Side-chain changes in a nanobody modelled against a Bacteroidota DUF4783 protein

The starting design is a nanobody that sits against the β-strands of its target, a DUF4783 domain-containing protein from Bacteroidota, using all three CDR loops and part of its framework.

Target sequence: MKQILTLLVVFFAYTAYSQNTEALISGLKNGSAAAVAKHFEANIELTLGKNSSAYSKQQAEAVLRNYFTKNSVKGFELKHQGTSPEGSKYLVGTLQTANGNFNTYAYGKAANGMFLVRELRIEE

Starting nanobody: QVQLQESGGGLVQPGGSLRLSCAASGSIGKILIMGWYRQAPGKQREPVAISTSSGRTDYAEPVKGRFTISRDNAQNKVYLQMNSLKPEDTAVYYCWLVQFGRDGESWGQGTQVTVSS

In silico complex, binder last:
Amino acid sequence: MKQILTLLVVFFAYTAYSQNTEALISGLKNGSAAAVAKHFEANIELTLGKNSSAYSKQQAEAVLRNYFTKNSVKGFELKHQGTSPEGSKYLVGTLQTANGNFNTYAYGKAANGMFLVRELRIEE
Amino acid sequence: QVQLQESGGGLVQPGGSLRLSCAASGSIGKILIMGWYRQAPGKQREPVAISTSSGRTDYAEPVKGRFTISRDNAQNKVYLQMNSLKPEDTAVYYCWLVQFGRDGESWGQGTQVTVSS
């Protein structure tokens, strides 16, 4: 009984961890600033083109929404992802927009079953 | 076509220090992450330290406070200052990087670090 419960807890945690990255990727694919911003930490480093700044989560959503309005998103292609020291995580891909394909990078940490983004970079 | 070359490994006594260097050359694009992994005999390769493009550094818990990563972005070099070395730090240390416009990660050939009494 206890061993079965332990295995189930590990299994659910592993499954939730995998799904967190997929939800962020889906938000990027759909050009949804709201969906992407759900993954932001309370303060996030956001780089859009040549403009880079630290924002609150709420400010970053608004800035990203304006960016997606100016760069209509067609999709997103994940190139690779990995784990950094201390269990931090990153992903690298290509955001496909009406204005071209932009290199995209997210860096963050898993917490409470969610990938929390500390840095998002979209470079033209 | 990125080549990574490590240097600075060697044999050192417990409590000693080493500085690893890594130079990136070839077709270098925008480097996002540079860092170090290590692989001890009979163990899986594990992350040690990274430096991100925004200047953020992260360290594996066993090396925190003892190792310091730094970058020379002008020369595409990354360094690992390793202080207070322990026998448990004995491993092959690999330089690695992640850049835009390339699939996957790029790896160096590795440099041996041996900490023994």
């Amino acid at each position: 009984m206890k061993q079965i419960l332990t295995l189930l807890v590990v299994f659910f945690a592993y499954t939730a961890y995998s799904q967190n990255t997929e939800a962020l990727i889906s938000g990027l694919k759909n050009g949804s600033a709201a969906a992407v911003a759900k993954h932001f930490e309370a303060n996030i480093e956001l780089t859009l083109g040549k403009n880079s700044s630290a924002y609150s989560k709420q400010q970053a959503e608004a800035v990203l929404r304006n960016y997606f309005t100016k760069n209509s998103v067609k999709g997103f292609e994940l190139k690779h992802q990995g784990t950094s020291p201390e269990g931090s995580k990153y992903l690298v891909g290509t955001l496909q927009t009406a204005n071209g394909n932009f290199n995209t990078y997210a860096y963050g940490k898993a917490a409470n079953g969610m990938f929390l983004v500390r840095e998002l970079r979209i470079e033209e | 076509q990125v080549q990574l070359q490590e240097s600075g490994g060697g044999l050192v006594q417990p409590g000693g220090s080493l500085r690893l260097s890594c130079a990136a050359s070839g077709s270098i694009g925008k480097i996002l992450i540079m860092g170090w992994y290590r692989q001890a005999p009979g163990k899986q390769r594990e992350p040690v330290a990274i430096s991100t493009s925004s200047g953020r550094t992260d360290y594996a818990e066993p090396v925190k406070g003892r190792f310091t990563i730094s970058r020379d972005n002008a020369q595409n070099k990354v360094y690992l200052q390793m202080n207070s070395l322990k026998p448990e730090d004995t491993a092959v240390y690999y330089c690695w990087l992640v850049q835009f416009g390339r699939d996957g990660e790029s790896w160096g050939q590795g440099t041996q670090v041996t900490v023994s009494s």

Residues are numbered sequentially along each chain, not by an antibody scheme. The binder's CDR1 and CDR3 lie over the target's Tyr90, Val92 and Tyr105 and extend to Arg121 and Glu123. CDR2 faces the target's Tyr107, Arg118 and Glu119, while the framework meets the stretch from Thr83 to Glu86. All structures and changes in binding described here are computed predictions, not measurements. Each round alters the reference, meaning the best binder so far, and is judged against it.

1. The first change is I33A in CDR1, where the binder's isoleucine rests against the target's Tyr90 and Tyr105. In the model, I33A renders the binder far less sticky toward the target. The variant cannot be placed with confidence, so its contacts are unknown. A methyl group is probably too small to cover the two rings, and Ile33 stays.

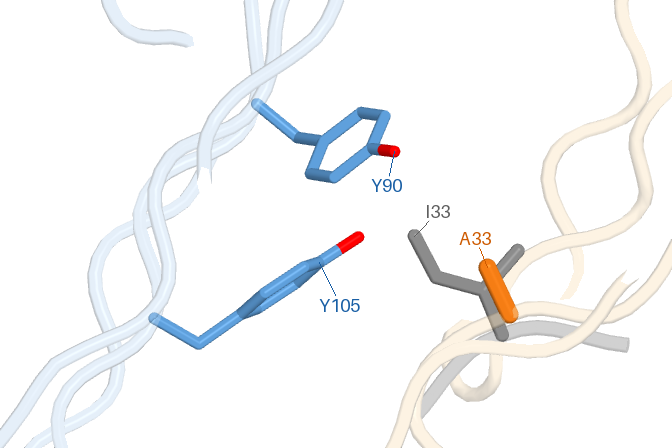
The I33A change beside target Tyr90 and Tyr105, with the old side chain gray, the new one orange and target residues blue. Throughout, dashed lines are the polar contacts of just the one model drawn; the description keeps to bonds found in a majority of the models.

2. L32R and D103A are made together. The binder's Leu32 lies on the target's Val92 and Tyr105, while its Asp103 has no lasting partner. Predicted binding drops sharply, and the pair is discarded. Arg32 keeps Tyr105 and forms a salt bridge with the target's Glu123, but leaves Val92 and approaches the positive Arg121; Ala103 makes no steady contact. Charge in a hydrophobic spot is a plausible cause, though neither change is isolated.

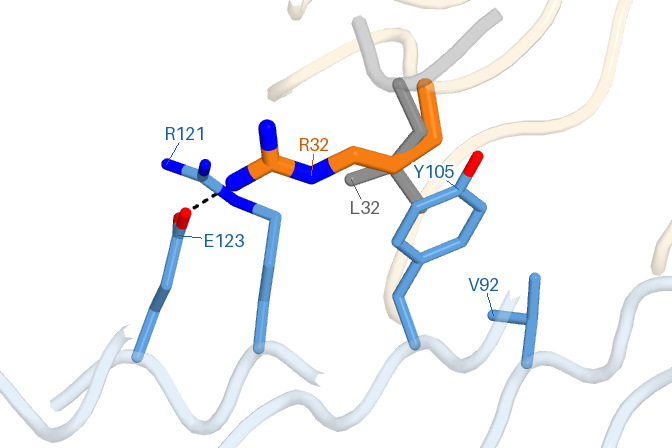
The L32R change with target Val92, Tyr105, Arg121 and Glu123.

3. D103S alters the same unpartnered CDR3 aspartate on its own. With this change we see roughly steady predicted binding, and the reference stands. Serine finds no regular partner either, and some contacts with the target's Thr83 to Pro85 lapse without evident cost. The position seems tolerant, which points suspicion for the previous round toward L32R.

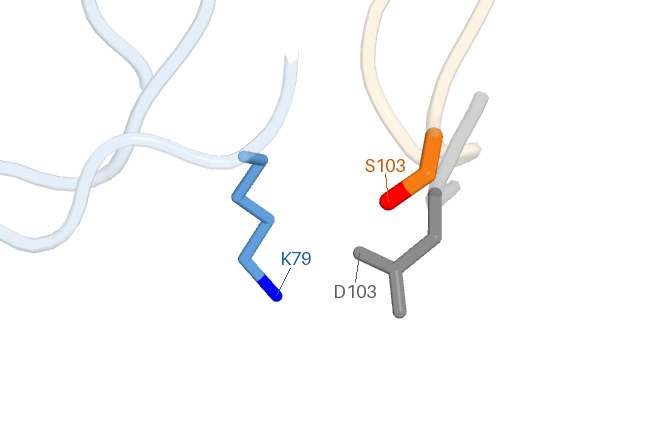
The D103S change with target Lys79.

4. T52D replaces a CDR2 threonine that leans on the target's Tyr107. Predicted affinity for the variant goes down, so Thr52 remains. Aspartate still meets the ring but lies close to the target's Glu119, which loses its hydrogen bond from the binder's Ser54. Repulsion between the two carboxylates is the likely reason.

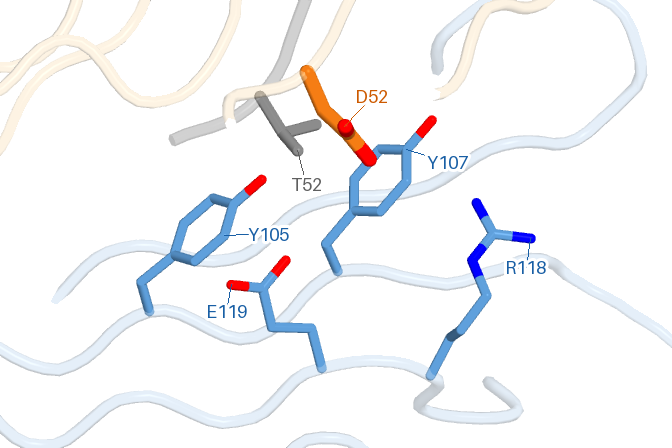
The T52D change with target Tyr105, Tyr107, Arg118 and Glu119.

5. D58M removes a CDR2 aspartate that hydrogen-bonds to the target's Tyr107 but sits near the like-charged Glu86. The model suggests that this leaves affinity lower than before, and Asp58 is retained. Methionine settles against the target's Ser88, ending both the repulsion and the hydrogen bond. The polar contact appears to be worth more than the relief.

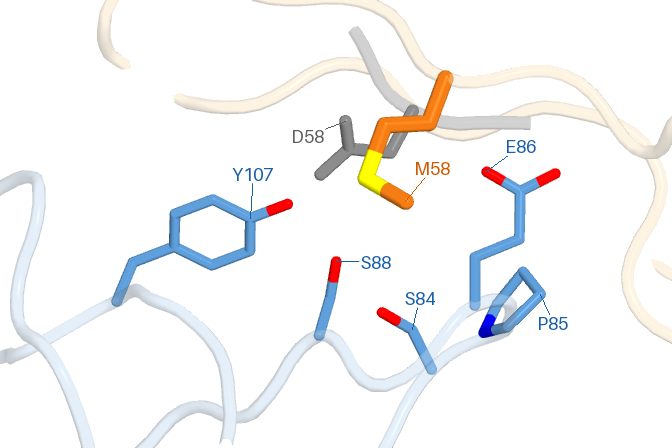
The D58M change with target Glu86, Ser88 and Tyr107.

6. K30Q alters a CDR1 lysine that forms a salt bridge with the target's Glu123 while lying near Arg121. Versus the reference, K30Q is predicted to bind better, and it is carried forward. Glutamine rests against Glu123 and hydrogen-bonds to it. A neutral amide probably suits this mixed patch because it engages the acid without repelling the arginine.

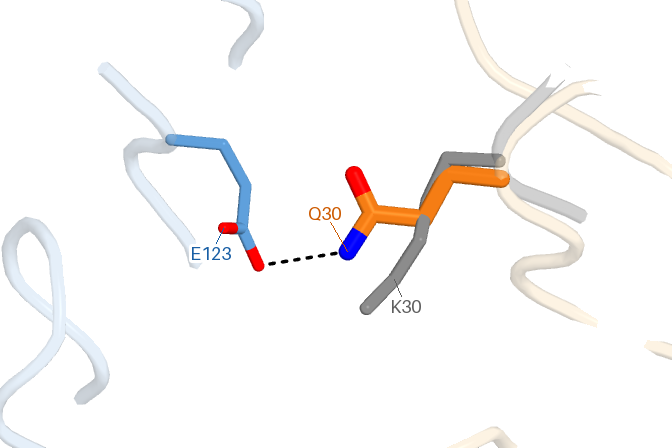
The K30Q change with target Glu123.

7. S53T adds a methyl group to a CDR2 serine that, in the new reference, hydrogen-bonds to the target's Arg121. The change renders the modelled binder less sticky and is dropped. Threonine holds no steady contact despite keeping a hydroxyl, perhaps because its branched shape turns that group away.

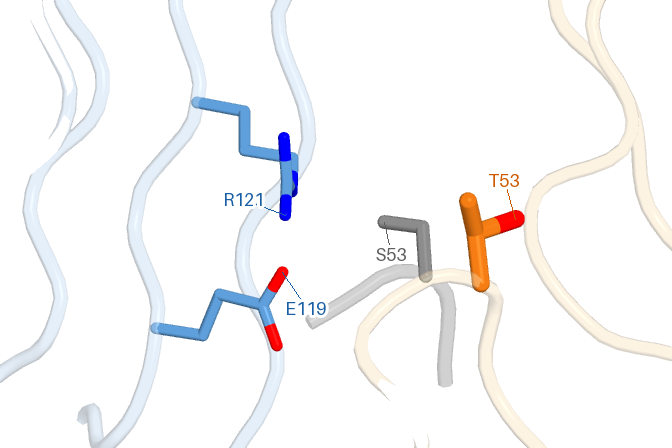
The S53T change with target Glu119 and Arg121.

8. Y59W is paired with E105D. The binder's Tyr59 only grazes the target's Pro85 and Glu86, whereas its Glu105 lies against His80 and hydrogen-bonds to Tyr90. Predicted binding drops, and neither change is kept. Tryptophan remains peripheral, and aspartate keeps His80 but loses Tyr90. The shorter reach may be responsible, although the two effects cannot be separated.

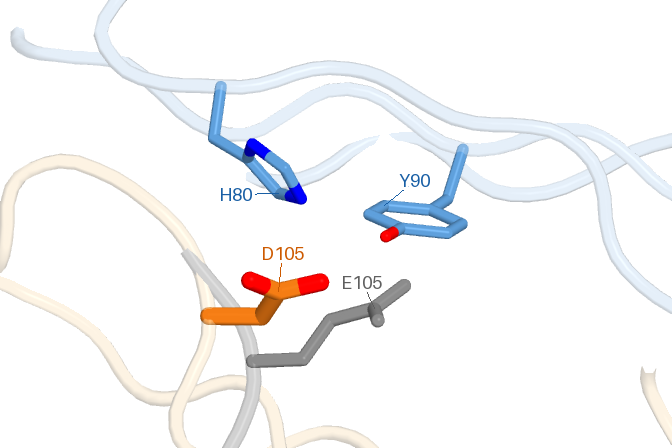
The E105D change with target His80 and Tyr90.

9. R56Y exchanges a CDR2 arginine that lies along the target's Tyr107 and Arg118, bringing two positive charges together. If we introduce it, we see tighter predicted binding, and the variant becomes the reference. Tyrosine touches both residues, and the binder's Asp58 trades its bond with Tyr107 for a salt bridge to the target's Lys109. The ring presumably preserves the packing while removing the repulsion.

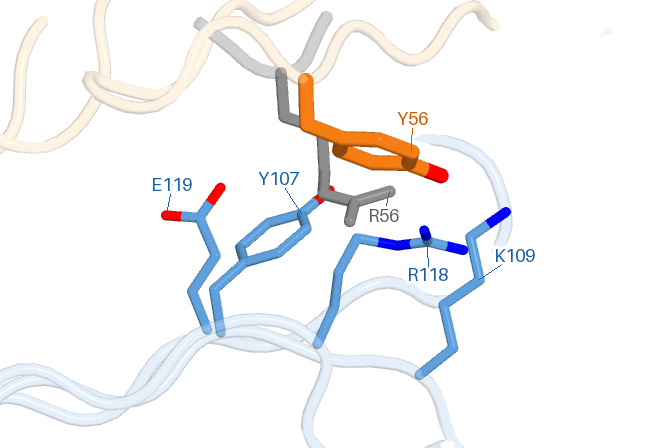
The R56Y change with target Tyr107, Lys109, Arg118 and Glu119.

10. S54Y enlarges a CDR2 serine that touches the target's Glu45 and hydrogen-bonds to Glu119. Predicted affinity goes down steeply, and Ser54 stays. No reliable binding arrangement emerges for the variant. The likeliest explanation is that a ring does not fit where the small hydroxyl sits.

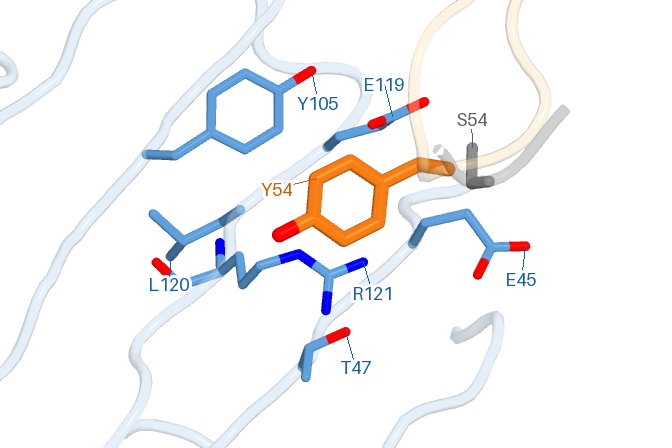
The S54Y variant laid onto the earlier design's pose, with target Glu45, Tyr105, Glu119 and Arg121.

11. F100Y adds a hydroxyl to the CDR3 phenylalanine, which spans the target's Val92, Asn103, Thr104, Tyr105, Arg121 and Glu123. The model suggests that affinity is higher than before, and the change is adopted. Tyrosine keeps most of that footprint, though not Val92 or Arg121 in this model, and hydrogen-bonds to Glu123. Adding a polar anchor to a well-seated ring probably explains the gain.

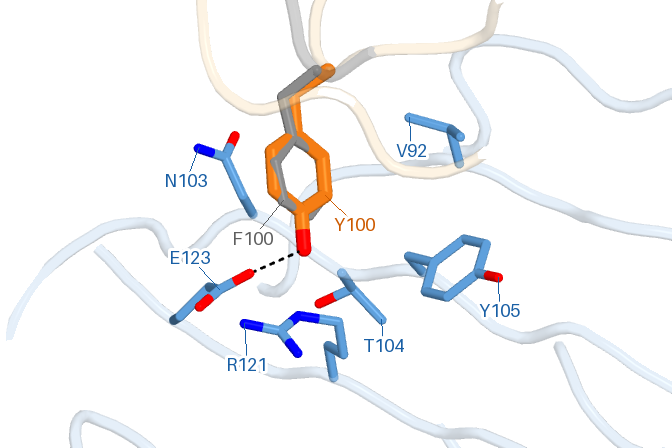
The F100Y change with target Val92, Asn103, Thr104, Tyr105, Arg121 and Glu123.

12. S54Y is tried again, now alongside the binder's Tyr100, with Ser54 still meeting the target's Glu45 and Glu119. Versus this reference, the variant is predicted to bind far worse and is set aside. Its placement is again uncertain, suggesting a local problem that the altered CDR3 does not relieve.

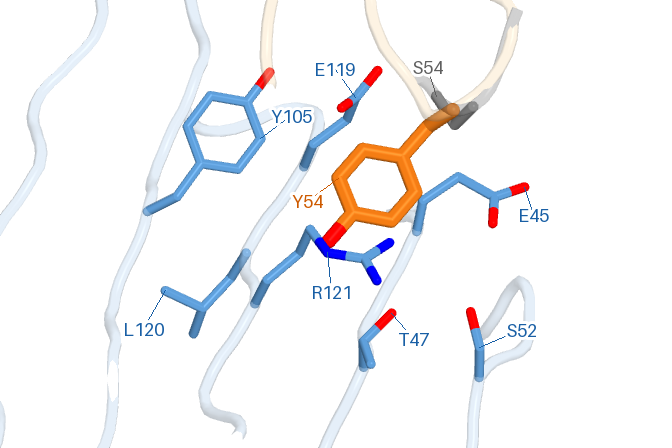
The S54Y variant laid onto the earlier design's pose, with target Glu45, Thr47, Glu119 and Arg121.

13. Y56R restores arginine where the binder's tyrosine now rests on the target's Arg118. The reversal renders the binder much less sticky in the model, so Tyr56 stays. Arginine touches the target's Tyr107 and Arg118, and the clash of charges returns. New salt bridges, from the binder's Asp58 to Arg118 and its Lys64 to Glu86, apparently fail to compensate.

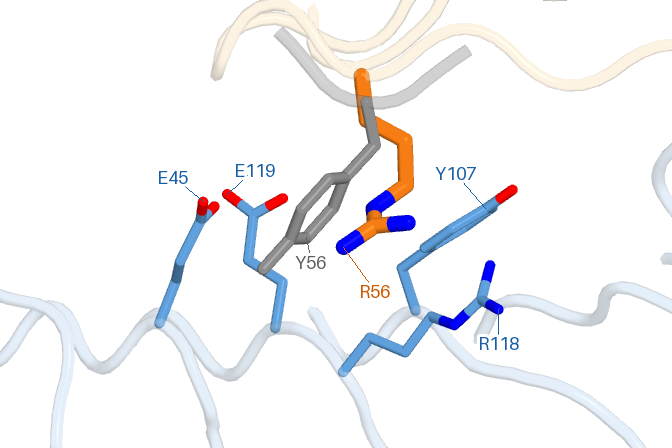
The Y56R change with target Glu45, Tyr107, Arg118 and Glu119.

14. Y56R is next combined with D58T. In the reference, the binder's Tyr56 lies on the target's Arg118, and its Asp58 bonds to Ser88 and Lys109. Predicted binding drops heavily, and both changes are rejected. Arg56 reaches the target's Glu45 for a salt bridge but remains beside Arg118, while Thr58 merely brushes Glu86 and Tyr107. Y56R alone already gives a large loss, so the share of D58T is unclear.

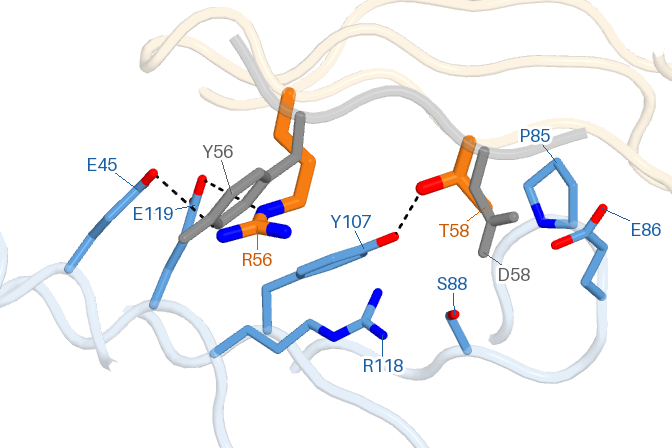
The Y56R and D58T changes with target Glu45, Glu86, Ser88, Tyr107 and Arg118.

15. Y56D puts a negative charge in place of the ring that rests on the target's Arg118. The predicted result is looser binding, though less severely than with arginine, and the reference holds. Aspartate forms a salt bridge with Arg118, but the binder's Thr52 loses contact with the target's Glu119. A broad neutral ring seems to serve better here than either charge.

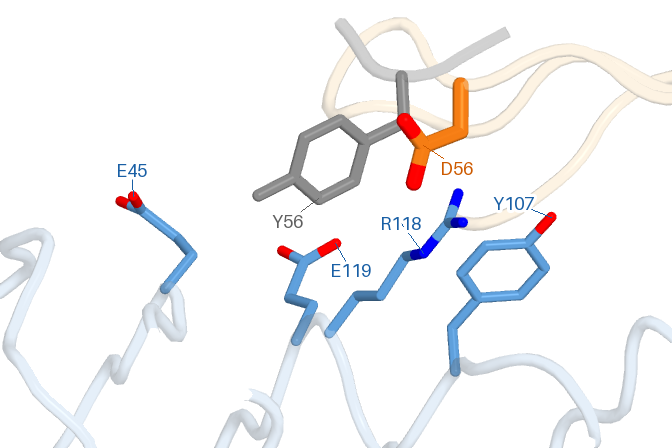
The Y56D change with target Glu45, Tyr107, Arg118 and Glu119.

16. Y59F removes the hydroxyl from the binder tyrosine that skims the target's Pro85 and Glu86. Predicted affinity stays about the same, and the change is not taken up. Phenylalanine makes equally faint contact, so the hydroxyl probably contributes little.

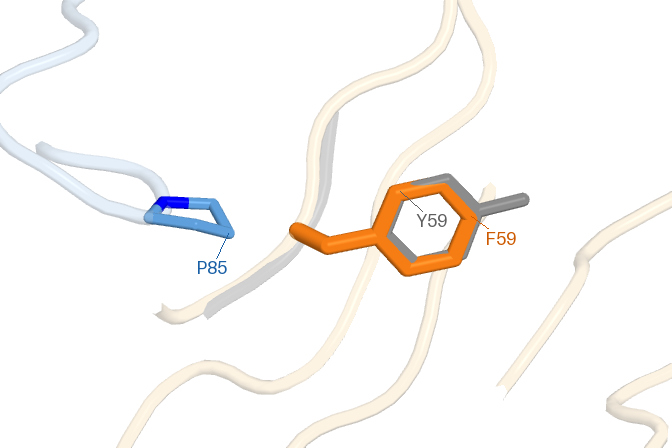
The Y59F change with target Pro85.

17. I33L and G104I are introduced together. The binder's Ile33 now touches the target's Tyr90, Tyr105 and Tyr107, while its Gly104 scarcely reaches His80. The model suggests that the pair leaves affinity higher than before, and both are carried forward. Leucine keeps all three tyrosines, and Ile104 adds packing against the target's Lys79, His80 and Val92, although the binder's Glu105 loses its bond to Tyr90. The added hydrophobic surface may explain the gain, but neither change is tested alone.

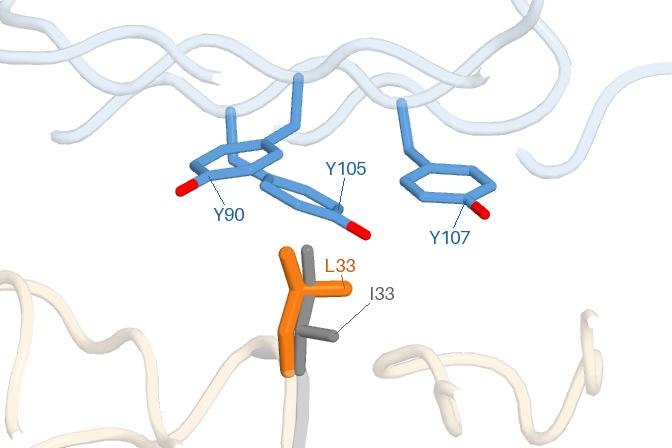
The I33L change with target Tyr90, Tyr105 and Tyr107.

18. Y100L replaces the CDR3 tyrosine, which covers the target's Val92, Asn103, Thr104 and Tyr105 and hydrogen-bonds to Glu123. Versus the reference, Y100L is predicted to bind far worse, and Tyr100 is kept. Leucine touches only Asn103 and Glu123, without the hydrogen bond. Hydrophobicity alone seems insufficient where a flat ring can span the strands.

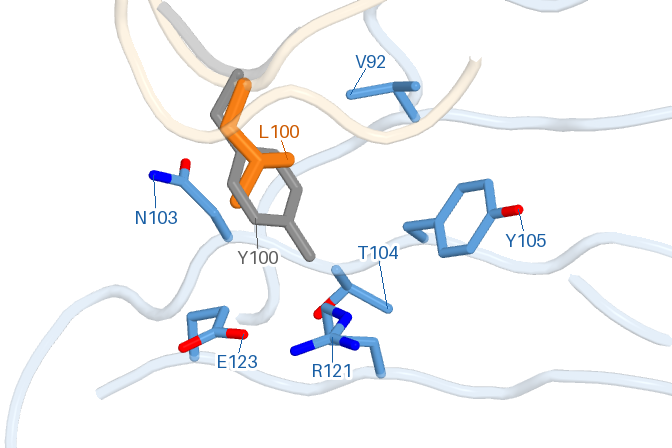
The Y100L change with target Val92, Asn103, Thr104, Tyr105 and Glu123.

The best design overall is that of round 17, carrying K30Q, I33L, R56Y, F100Y and G104I. Its interface is modelled with confidence, and it is predicted to bind far better than the starting design.

Final nanobody: QVQLQESGGGLVQPGGSLRLSCAASGSIGQILLMGWYRQAPGKQREPVAISTSSGYTDYAEPVKGRFTISRDNAQNKVYLQMNSLKPEDTAVYYCWLVQYGRDIESWGQGTQVTVSS

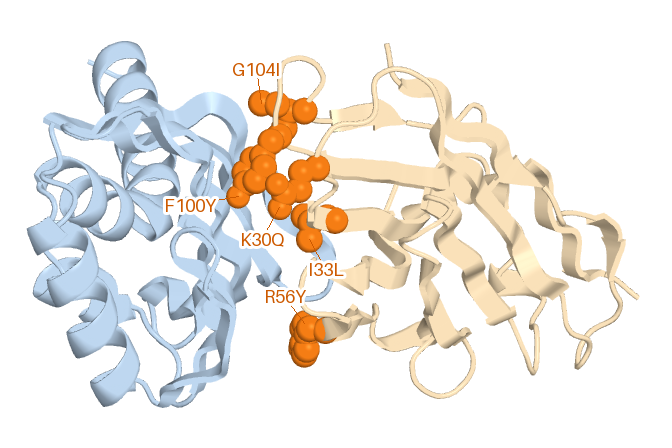
The whole final complex, with the target pale blue, the binder pale orange and side chains that differ from the start as orange spheres.

For this target, the predictions favor a hydrophobic cover over its Tyr90, Val92, Tyr105 and Tyr107. That means leucine or isoleucine at binder position 33 and an aromatic ring at 100, preferably tyrosine, which also bonds to the target's Glu123. The best design also has leucine at 32 and isoleucine at 104, though both are tested only in paired changes.

Around this core, the predictions favor neutral partners for the target's mixed charges: glutamine at binder position 30 for Glu123, tyrosine at 56 for Arg118, and the small hydroxyl residues Thr52, Ser53 and Ser54 for Glu119. The binder's Asp58 is worth keeping for its polar contacts, whereas positions 59 and 103 accept the modest changes tried singly. The things to avoid are shrinking 33, removing the ring at 100, enlarging 53 or 54, and placing like charges beside the target's Arg118, Glu119 or Arg121. A new salt bridge does not by itself ensure better predicted binding.